A binder to this site on the DUF4942 domain-containing protein from Enterobacteriaceae has to cover a largely helical, hydrophobic surface interspersed with charged side chains. Burying the nonpolar groups is favorable, but any polar group buried with them needs a partner to replace the water it loses.

Target sequence: MDNVISTFQHLHASKNETFVTGIIDVFRKLSWDYKTNNPCRLGKKIILEGVLSINVSRNRYASVRTNAQNWINDLARAFCLIDKKNVPDSRIAEGSQYRDFINLNSYTLNGVFTCEWFTIKSFWKGSAHVTFTRPDLVDKINEIVASRYPDALPSRV

Starting design, an 88-residue minibinder: SLSPEDQVLKLMLRFQMSVQVDIVLDILNSDGPISSEQKKKIAMVLNILSFYGGVDVSKLFDKNGKFDRKKMKKAAKKFQKKLKKLFQ

Modelled complex:
């Protein structure tokens, strides 16, 4: 039987779980299959793939994909809530600021985007390296996950 | 209604799931064969879809039980829209 079908049949029998609990179960299964950081635990740095669209016409240039803009907004919003700060309007939030930064640097990808919570270095393969500048807040986020869902963190190897 | 800790947890889960669903959509948009590693990523999307209860998985396979890329892509895009609304 196809692994995809059998995996779904097994998990579909698990009824009555909340959305959050169900997502935690999925995260446990994902923890070692990706090149990025553990999905449930943030390190000092994470690598996001598929952040930039790379266009080649007369000259190579980059733009931020709308989905990636939203990912960056969500990440920053989590830090805002932990630090007890106002969440900015989406039009001026960190994802939009990053998009505007890339638009100004679209032909070179020079420079590093900086906001209060993290920096983002962008690469021509379309990836972005997000380095957190507030390790105290990263620790708080990881503690929330560990305290509410202790099984969400993978075993260390 | 949600505590600040619960709000942070929901945002982090939305962030991570949105990133993972996008990876699956990139796989489905390619025309190449699907590797065993890519099948693991697709199984993750199916798990997410089943927890929402909004996708009949039998509709994601053709008459021969083979994986249907177009139907899975549509289901994954529908799930992305649900994730955007989850904490609105």
């Amino acid at each position: 039987m196809d692994n995809v079908i059998s995996t779904f049949q097994h998990l579909h029998a698990s009824k009555n779980e909340t959305f959050v609990t169900g997502i935690i179960d999925v995260f446990r299964k994902l923890s070692w299959d990706y090149k990025t950081n553990n999905p449930c635990r943030l390190g000092k740095k994470i690598i996001l793939e598929g952040v930039l669209s790379i266009n080649v016409s007369r000259n190579r240039y980059a733009s931020v994909r709308t989905n990636a803009q939203n990912w960056i907004n969500d990440l920053a919003r989590a830090f805002c809530l932990i630090d007890k700060k106002n969440v900015p309007d989406s039009r001026i939030a960190e994802g939009s600021q990053y998009r505007d930064f890339i638009n100004l640097n679209s032909y070179t990808l020079n420079g590093v985007f900086t906001c209060e919570w993290f920096t983002i270095k962008s690469f021509w393969k379309g990836s972005a390296h997000v380095t957190f500048t507030r390790p105290d807040l990263v620790d708080k986020i990881n503690e929330i996950v560990a305290s509410r869902y202790p099984d969400a963190l993978p075993s260390r190897v | 209604s949600l505590s600040p800790e619960d709000q942070v947890l929901k945002l982090m889960l939305r962030f991570q799931m949105s990133v993972q669903v996008d990876i699956v959509l990139d796989i489905l948009n390619s025309d190449g064969p699907i590797s065993s590693e890519q099948k693991k990523k697709i199984a993750m999307v199916l798990n997410i879809l089943s927890f929402y209860g909004g996708v009949d998985v039998s509709k994601l396979f053709d008459k021969n039980g083979k994986f249907d890329r177009k139907k899975m892509k549509k289901a994954a895009k529908k799930f992305q829209k649900k994730l955007k609304k989850l904490f609105q």

Every structure and binding outcome here was computed, and none was measured. Each variant was built on and compared with the template, the best design up to that point. Residues belong to the binder unless identified as the target's.

## Variant 1

V8T, R14Q and I23L, all in helix 1, together decreased predicted affinity. V8 had packed against target L81, I82 and I144, whereas the more polar threonine kept only I82. Q14 reduced a salt bridge with target D74 to a hydrogen bond, and L23 reached target E49. Weaker packing and the lost charge pair were both plausible causes, but could not be separated. The starting design remained the template.

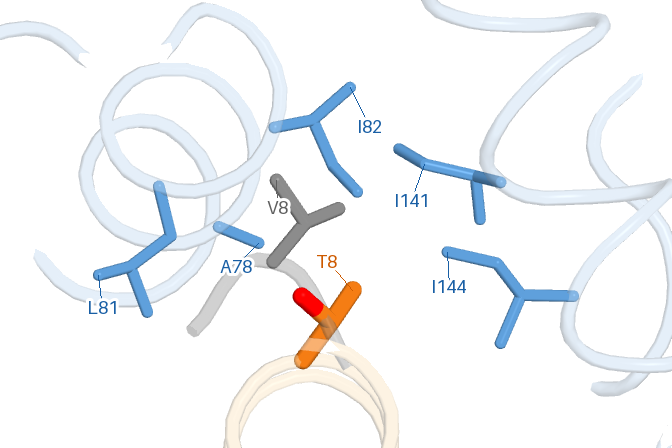
V8T beside target A78, L81, I82, I141 and I144, with the old side chain gray, the new one orange and target residues blue. Here and below, any dashes link polar atoms that lie close in one sampled model; the text counts only contacts that most of the models share.

## Variant 2

E5R, L46D and Q80H, one in each helix, were predicted to destabilize the complex severely. No reliable binding pose emerged. E5 had rested on target I144, Q80 had grazed target N67, and L46 had no stable target contact. Arginine might have been repelled by target R148, or aspartate might have disturbed the binder's fold. The set was discarded.

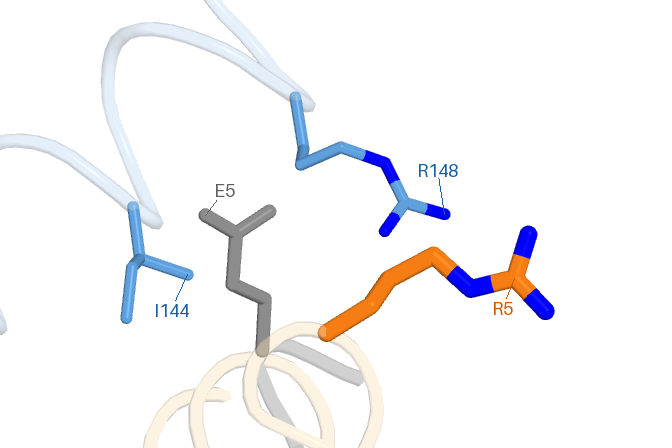
E5R laid onto the earlier design's pose, with target I144 and R148.

## Variant 3

Q16A, in helix 1, came out ahead in the prediction. Glutamine had packed against target F27 and P39 and hydrogen-bonded to the P39 backbone, while alanine only brushed target V26 and L30. The binder shifted, bringing D6 and L9 against target I5 and L9 against target R148, although D22 lost its salt bridge to target R65. Removing a bulky polar group may have let the helix seat better. This variant became the template.

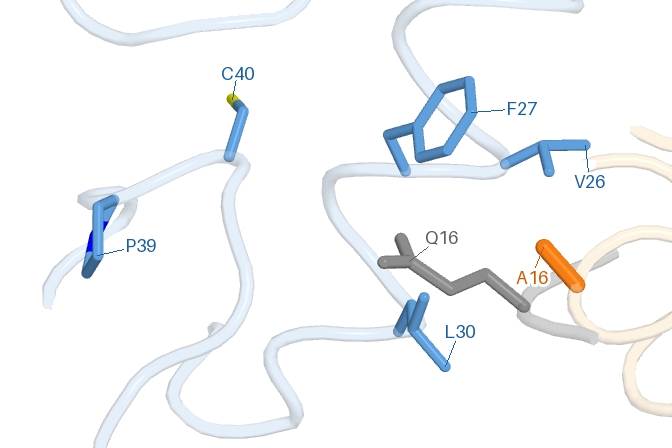
Q16A with target V26, F27, L30, P39 and C40.

## Variant 4

The helix 1 edits K10E, A16S and D26M underperformed in silico. E10 lost the lysine's packing on target V4 and I5, and S16 returned to target F27 and P39. M26 gave up a salt bridge with target R65 to lie against target E49 and G50. The pose moved and D6 and L9 left target I5, reversing part of the previous gain, though no single edit could be blamed. None was kept.

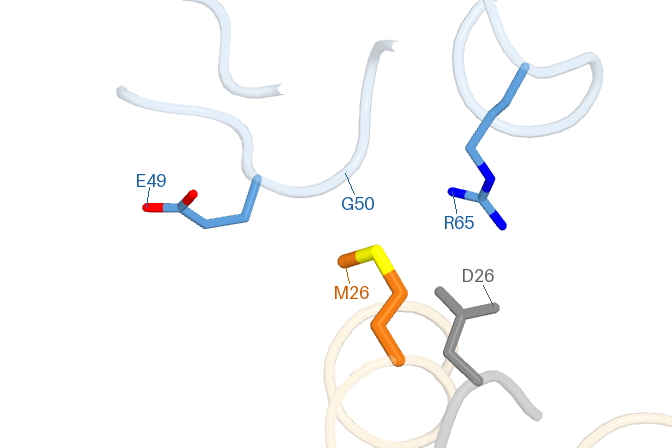
D26M with target E49, G50 and R65.

## Variant 5

With I23N in helix 1, predicted affinity increased. Isoleucine had made no persistent target contact, whereas asparagine hydrogen-bonded to the backbone of target E49. A short amide suits an exposed loop backbone, and this bond probably outweighed the packing lost by Q20 on target K29 and Y52 on target L11. The edit was carried forward.

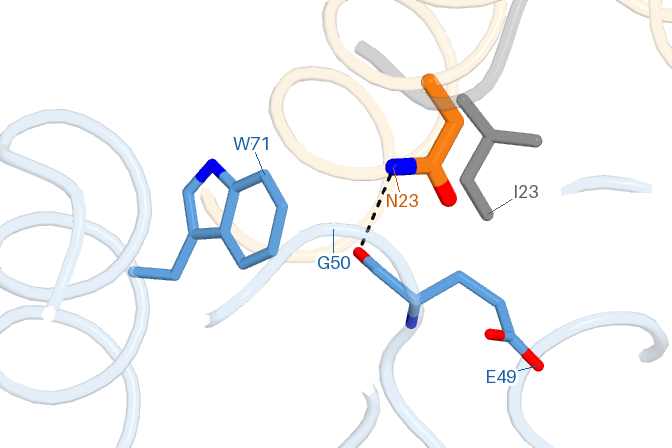
I23N with target E49, G50 and W71.

## Variant 6

Combining Q7F and F15I in helix 1 with N47E in helix 2 was expected to reduce affinity sharply. The complex could no longer be modelled with confidence. F15 had filled a pocket formed by target L30, I46, L48, W71 and L75, while Q7 had skimmed target L81 and N47 had rested on target T18. The shorter, branched isoleucine was a likely culprit, although it was not tested alone. The template stood.

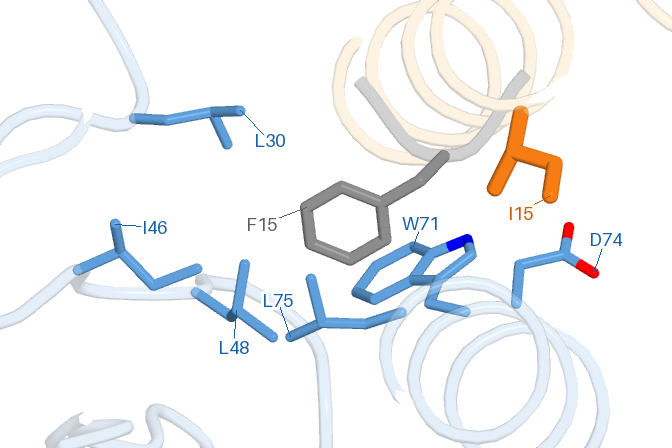
F15I placed on the earlier design's pose, with target L30, I46, L48, W71, D74 and L75.

## Variant 7

F15N alone fell far behind in the prediction. Asparagine hydrogen-bonded to the backbone of target W71 but lost the ring's packing throughout the pocket. Nearby, V8, M17 and V19 lost contact with target L81, V26 and L48, respectively. A hydrogen bond apparently could not replace a large buried hydrophobic group, and F15 was retained.

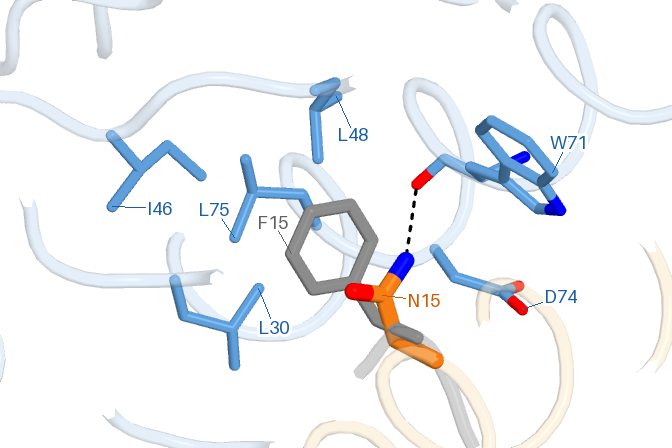
F15N with target L30, I46, L48, W71, D74 and L75.

## Variant 8

D6L, near the start of helix 1, was predicted to destabilize the complex. The salt bridge with target R148 disappeared, and leucine packed on target F19 in a shifted pose. M12 and M44 gained packing, but L9, L11 and F15 lost target Y149, L81 and L30, respectively. The charge pair may have helped hold the helix in register, and D6 stayed.

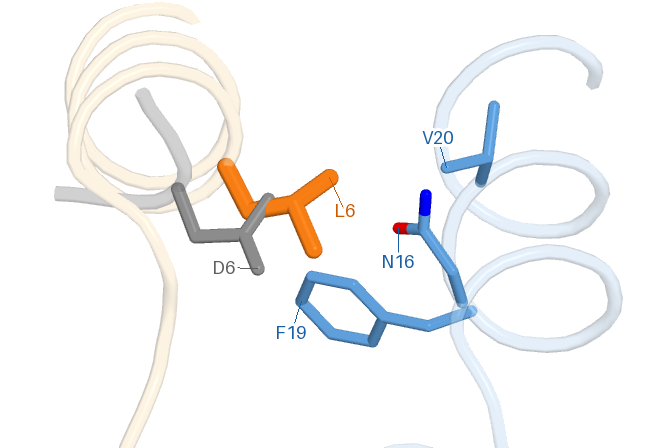
D6L with target N16, F19 and V20, the old binder laid onto the new pose.

## Variant 9

Predicted affinity decreased with N23L. Leucine cannot hydrogen-bond through its side chain, and it made only glancing contact with target E49, whose backbone asparagine had engaged. As with the original isoleucine, a nonpolar group seemed to offer this loop little. N23 was kept.

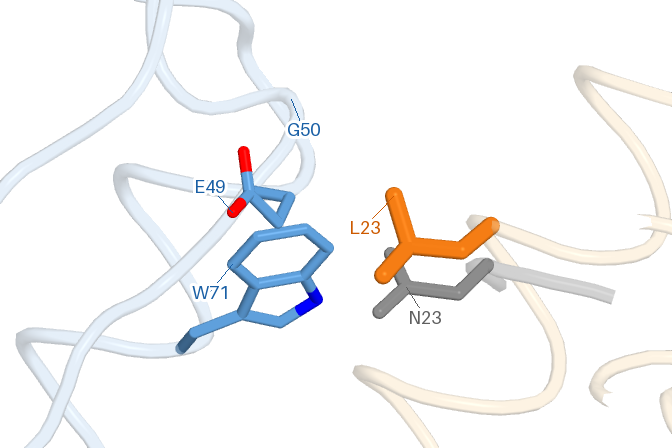
N23L with target E49, G50 and W71.

## Variant 10

L11N, in helix 1, left predicted affinity essentially unchanged. Asparagine still lay against target R77 and A78, though no longer L81, and M12 gained target L42. The charged surroundings may explain why a polar residue was tolerated here. The template kept L11.

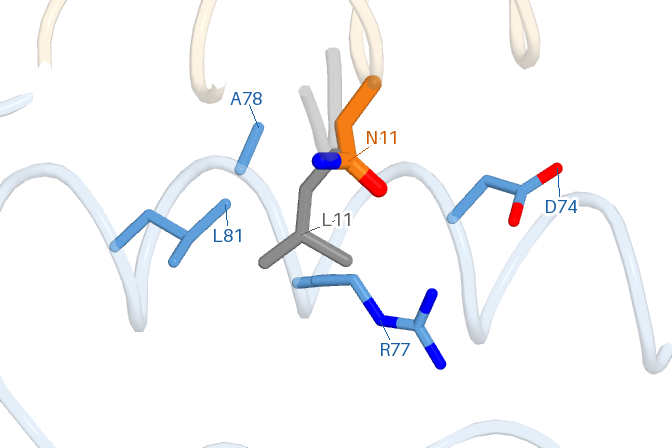
L11N with target D74, R77, A78 and L81.

## Variant 11

D26H was expected to reduce affinity. Aspartate had paired with target R65, but histidine found no lasting partner. D22 took over the salt bridge while losing its hydrogen bond to target W71. Having both acids available in helix 1 therefore seemed preferable, and the edit was dropped.

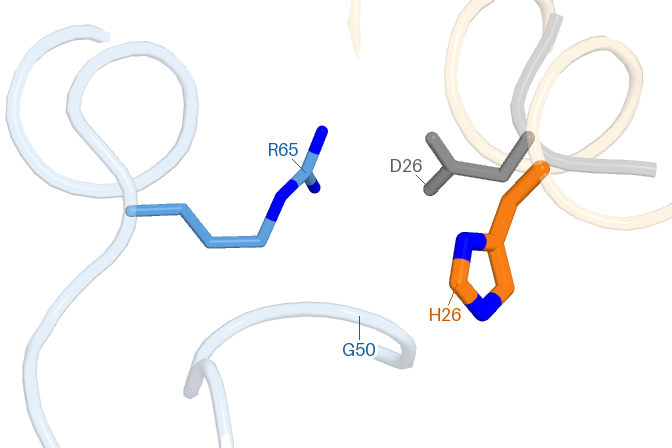
D26H with target G50 and R65.

## Variant 12

M12L, in helix 1, performed on a par with the template in silico. Leucine preserved packing on target A78 and I141 and exchanged target L75 for F27. This hydrophobic patch apparently accepted either similarly sized side chain. M12 remained.

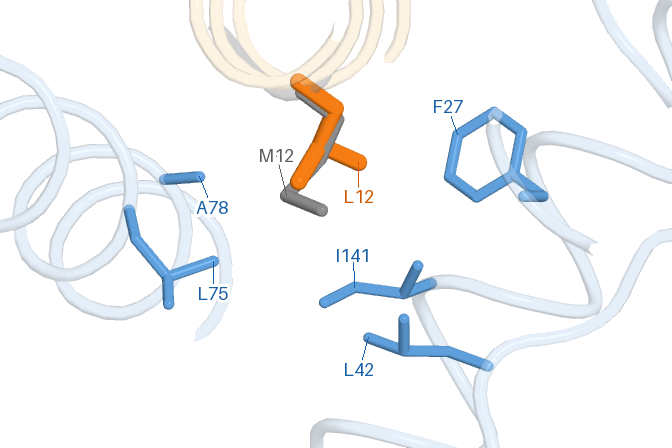
M12L with target F27, L42, L75, A78 and I141.

## Variant 13

E5Q, A43L and Q80K, in helices 1, 2 and 3, respectively, outperformed the template in silico. Q5 packed on target I144 as glutamate had, and positions 43 and 80 had no stable target contact before or after. Q20 gained packing on target V26, but the contacts did not clearly explain the improvement. Altered charge or internal packing may have contributed. All three edits entered the template.

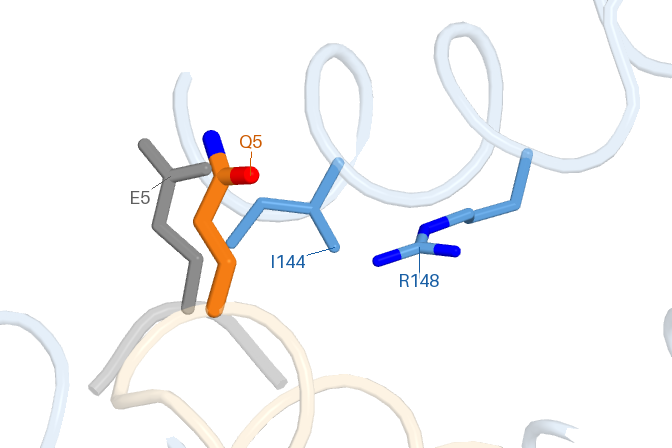
E5Q with target I144 and R148.

## Variant 14

M44E, in helix 2, had no appreciable effect on predicted affinity. Methionine had packed on target D25 and K29, whereas glutamate formed a salt bridge with K29. The new charge pair may merely have offset the lost packing and the proximity of the acidic D25. The edit was not adopted.

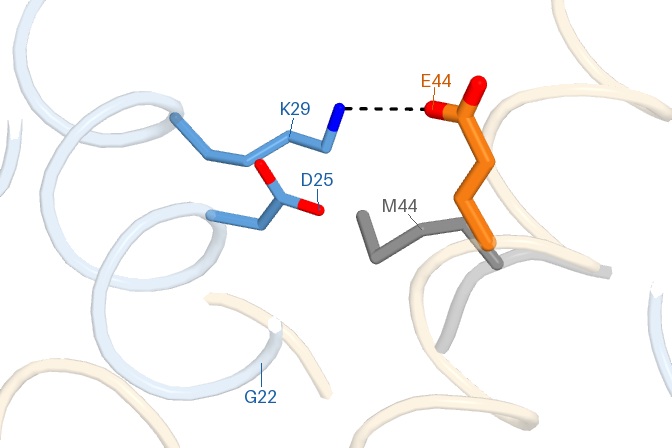
M44E with target G22, D25 and K29.

## Variant 15

Q5E, L9F and Q20F, all in helix 1, came out behind in the prediction. E5 added a salt bridge with target R148, and F20 touched target V26 as glutamine had. F9 kept target R148 and Y149 but lost the leucine's contacts with target I5, I144 and V145, while F15 lost target L30. The added rings may have fitted less closely, and the template was unchanged.

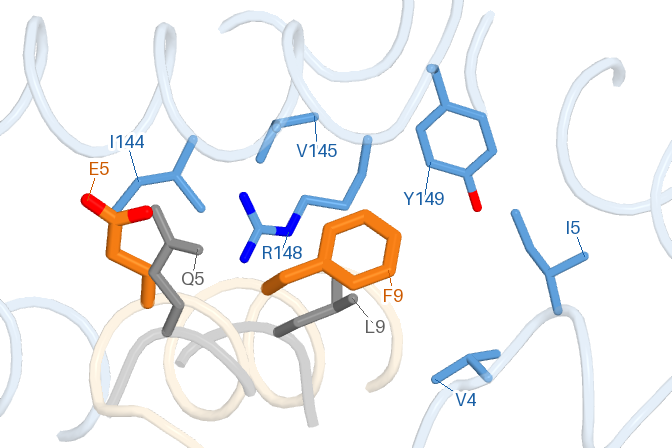
L9F and Q5E with target V4, I5, I144, V145, R148 and Y149.

## Variant 16

Q5E and L9F, now with Y52F in helix 2, neither raised nor lowered predicted affinity appreciably. E5 again paired with target R148, and F9 packed on target I5, F8, V145 and R148. F52 added target V4 and F19 to the tyrosine's contact with target T7. Either Q20F had hurt the previous variant or Y52F compensated here, so L9F could not be judged alone. These edits were not kept.

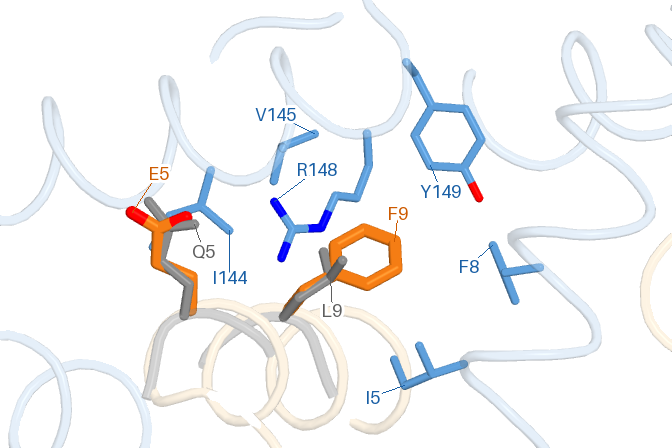
L9F and Q5E with target I5, F8, I144, V145, R148 and Y149.

## Final design and preferences of the target

The best design was variant 13, carrying E5Q, Q16A, I23N, A43L and Q80K. It came out far ahead of the starting design in the prediction, with a confidently modelled interface.

Final sequence: SLSPQDQVLKLMLRFAMSVQVDNVLDILNSDGPISSEQKKKILMVLNILSFYGGVDVSKLFDKNGKFDRKKMKKAAKKFKKKLKKLFQ

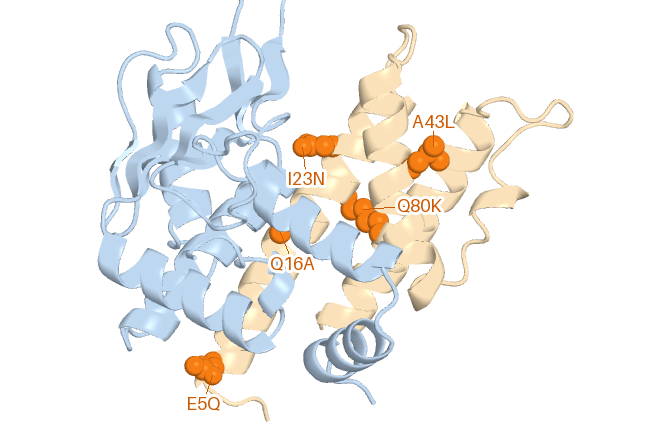
The final complex, with the target pale blue, the binder pale orange and side chains that differ from the start as orange spheres.

The predictions favored an interface carried by helix 1, with the large hydrophobic ring of F15 in the pocket lined by target L30, I46, L48, W71 and L75. Nonpolar residues at 8, 9 and 12 covered target L81, I82, I141, I144 and V145, and either methionine or leucine served at 12. Small alanine was preferred to glutamine at 16. Helices 2 and 3 added packing around target V4, F8 and T18, while positions 11 and 44 tolerated polar replacements.

Around this core, the models favored polar groups with specific partners: aspartate at 6 for target R148, asparagine at 23 for the target E49 backbone, and aspartate at 26 for target R65. R14 also paired with target D74, though its contribution was never isolated. The predictions argued against a small polar residue at 15, nonpolar residues at 6 or 23, and loss of the acid at 26. Adding a salt bridge did not in itself guarantee higher predicted affinity.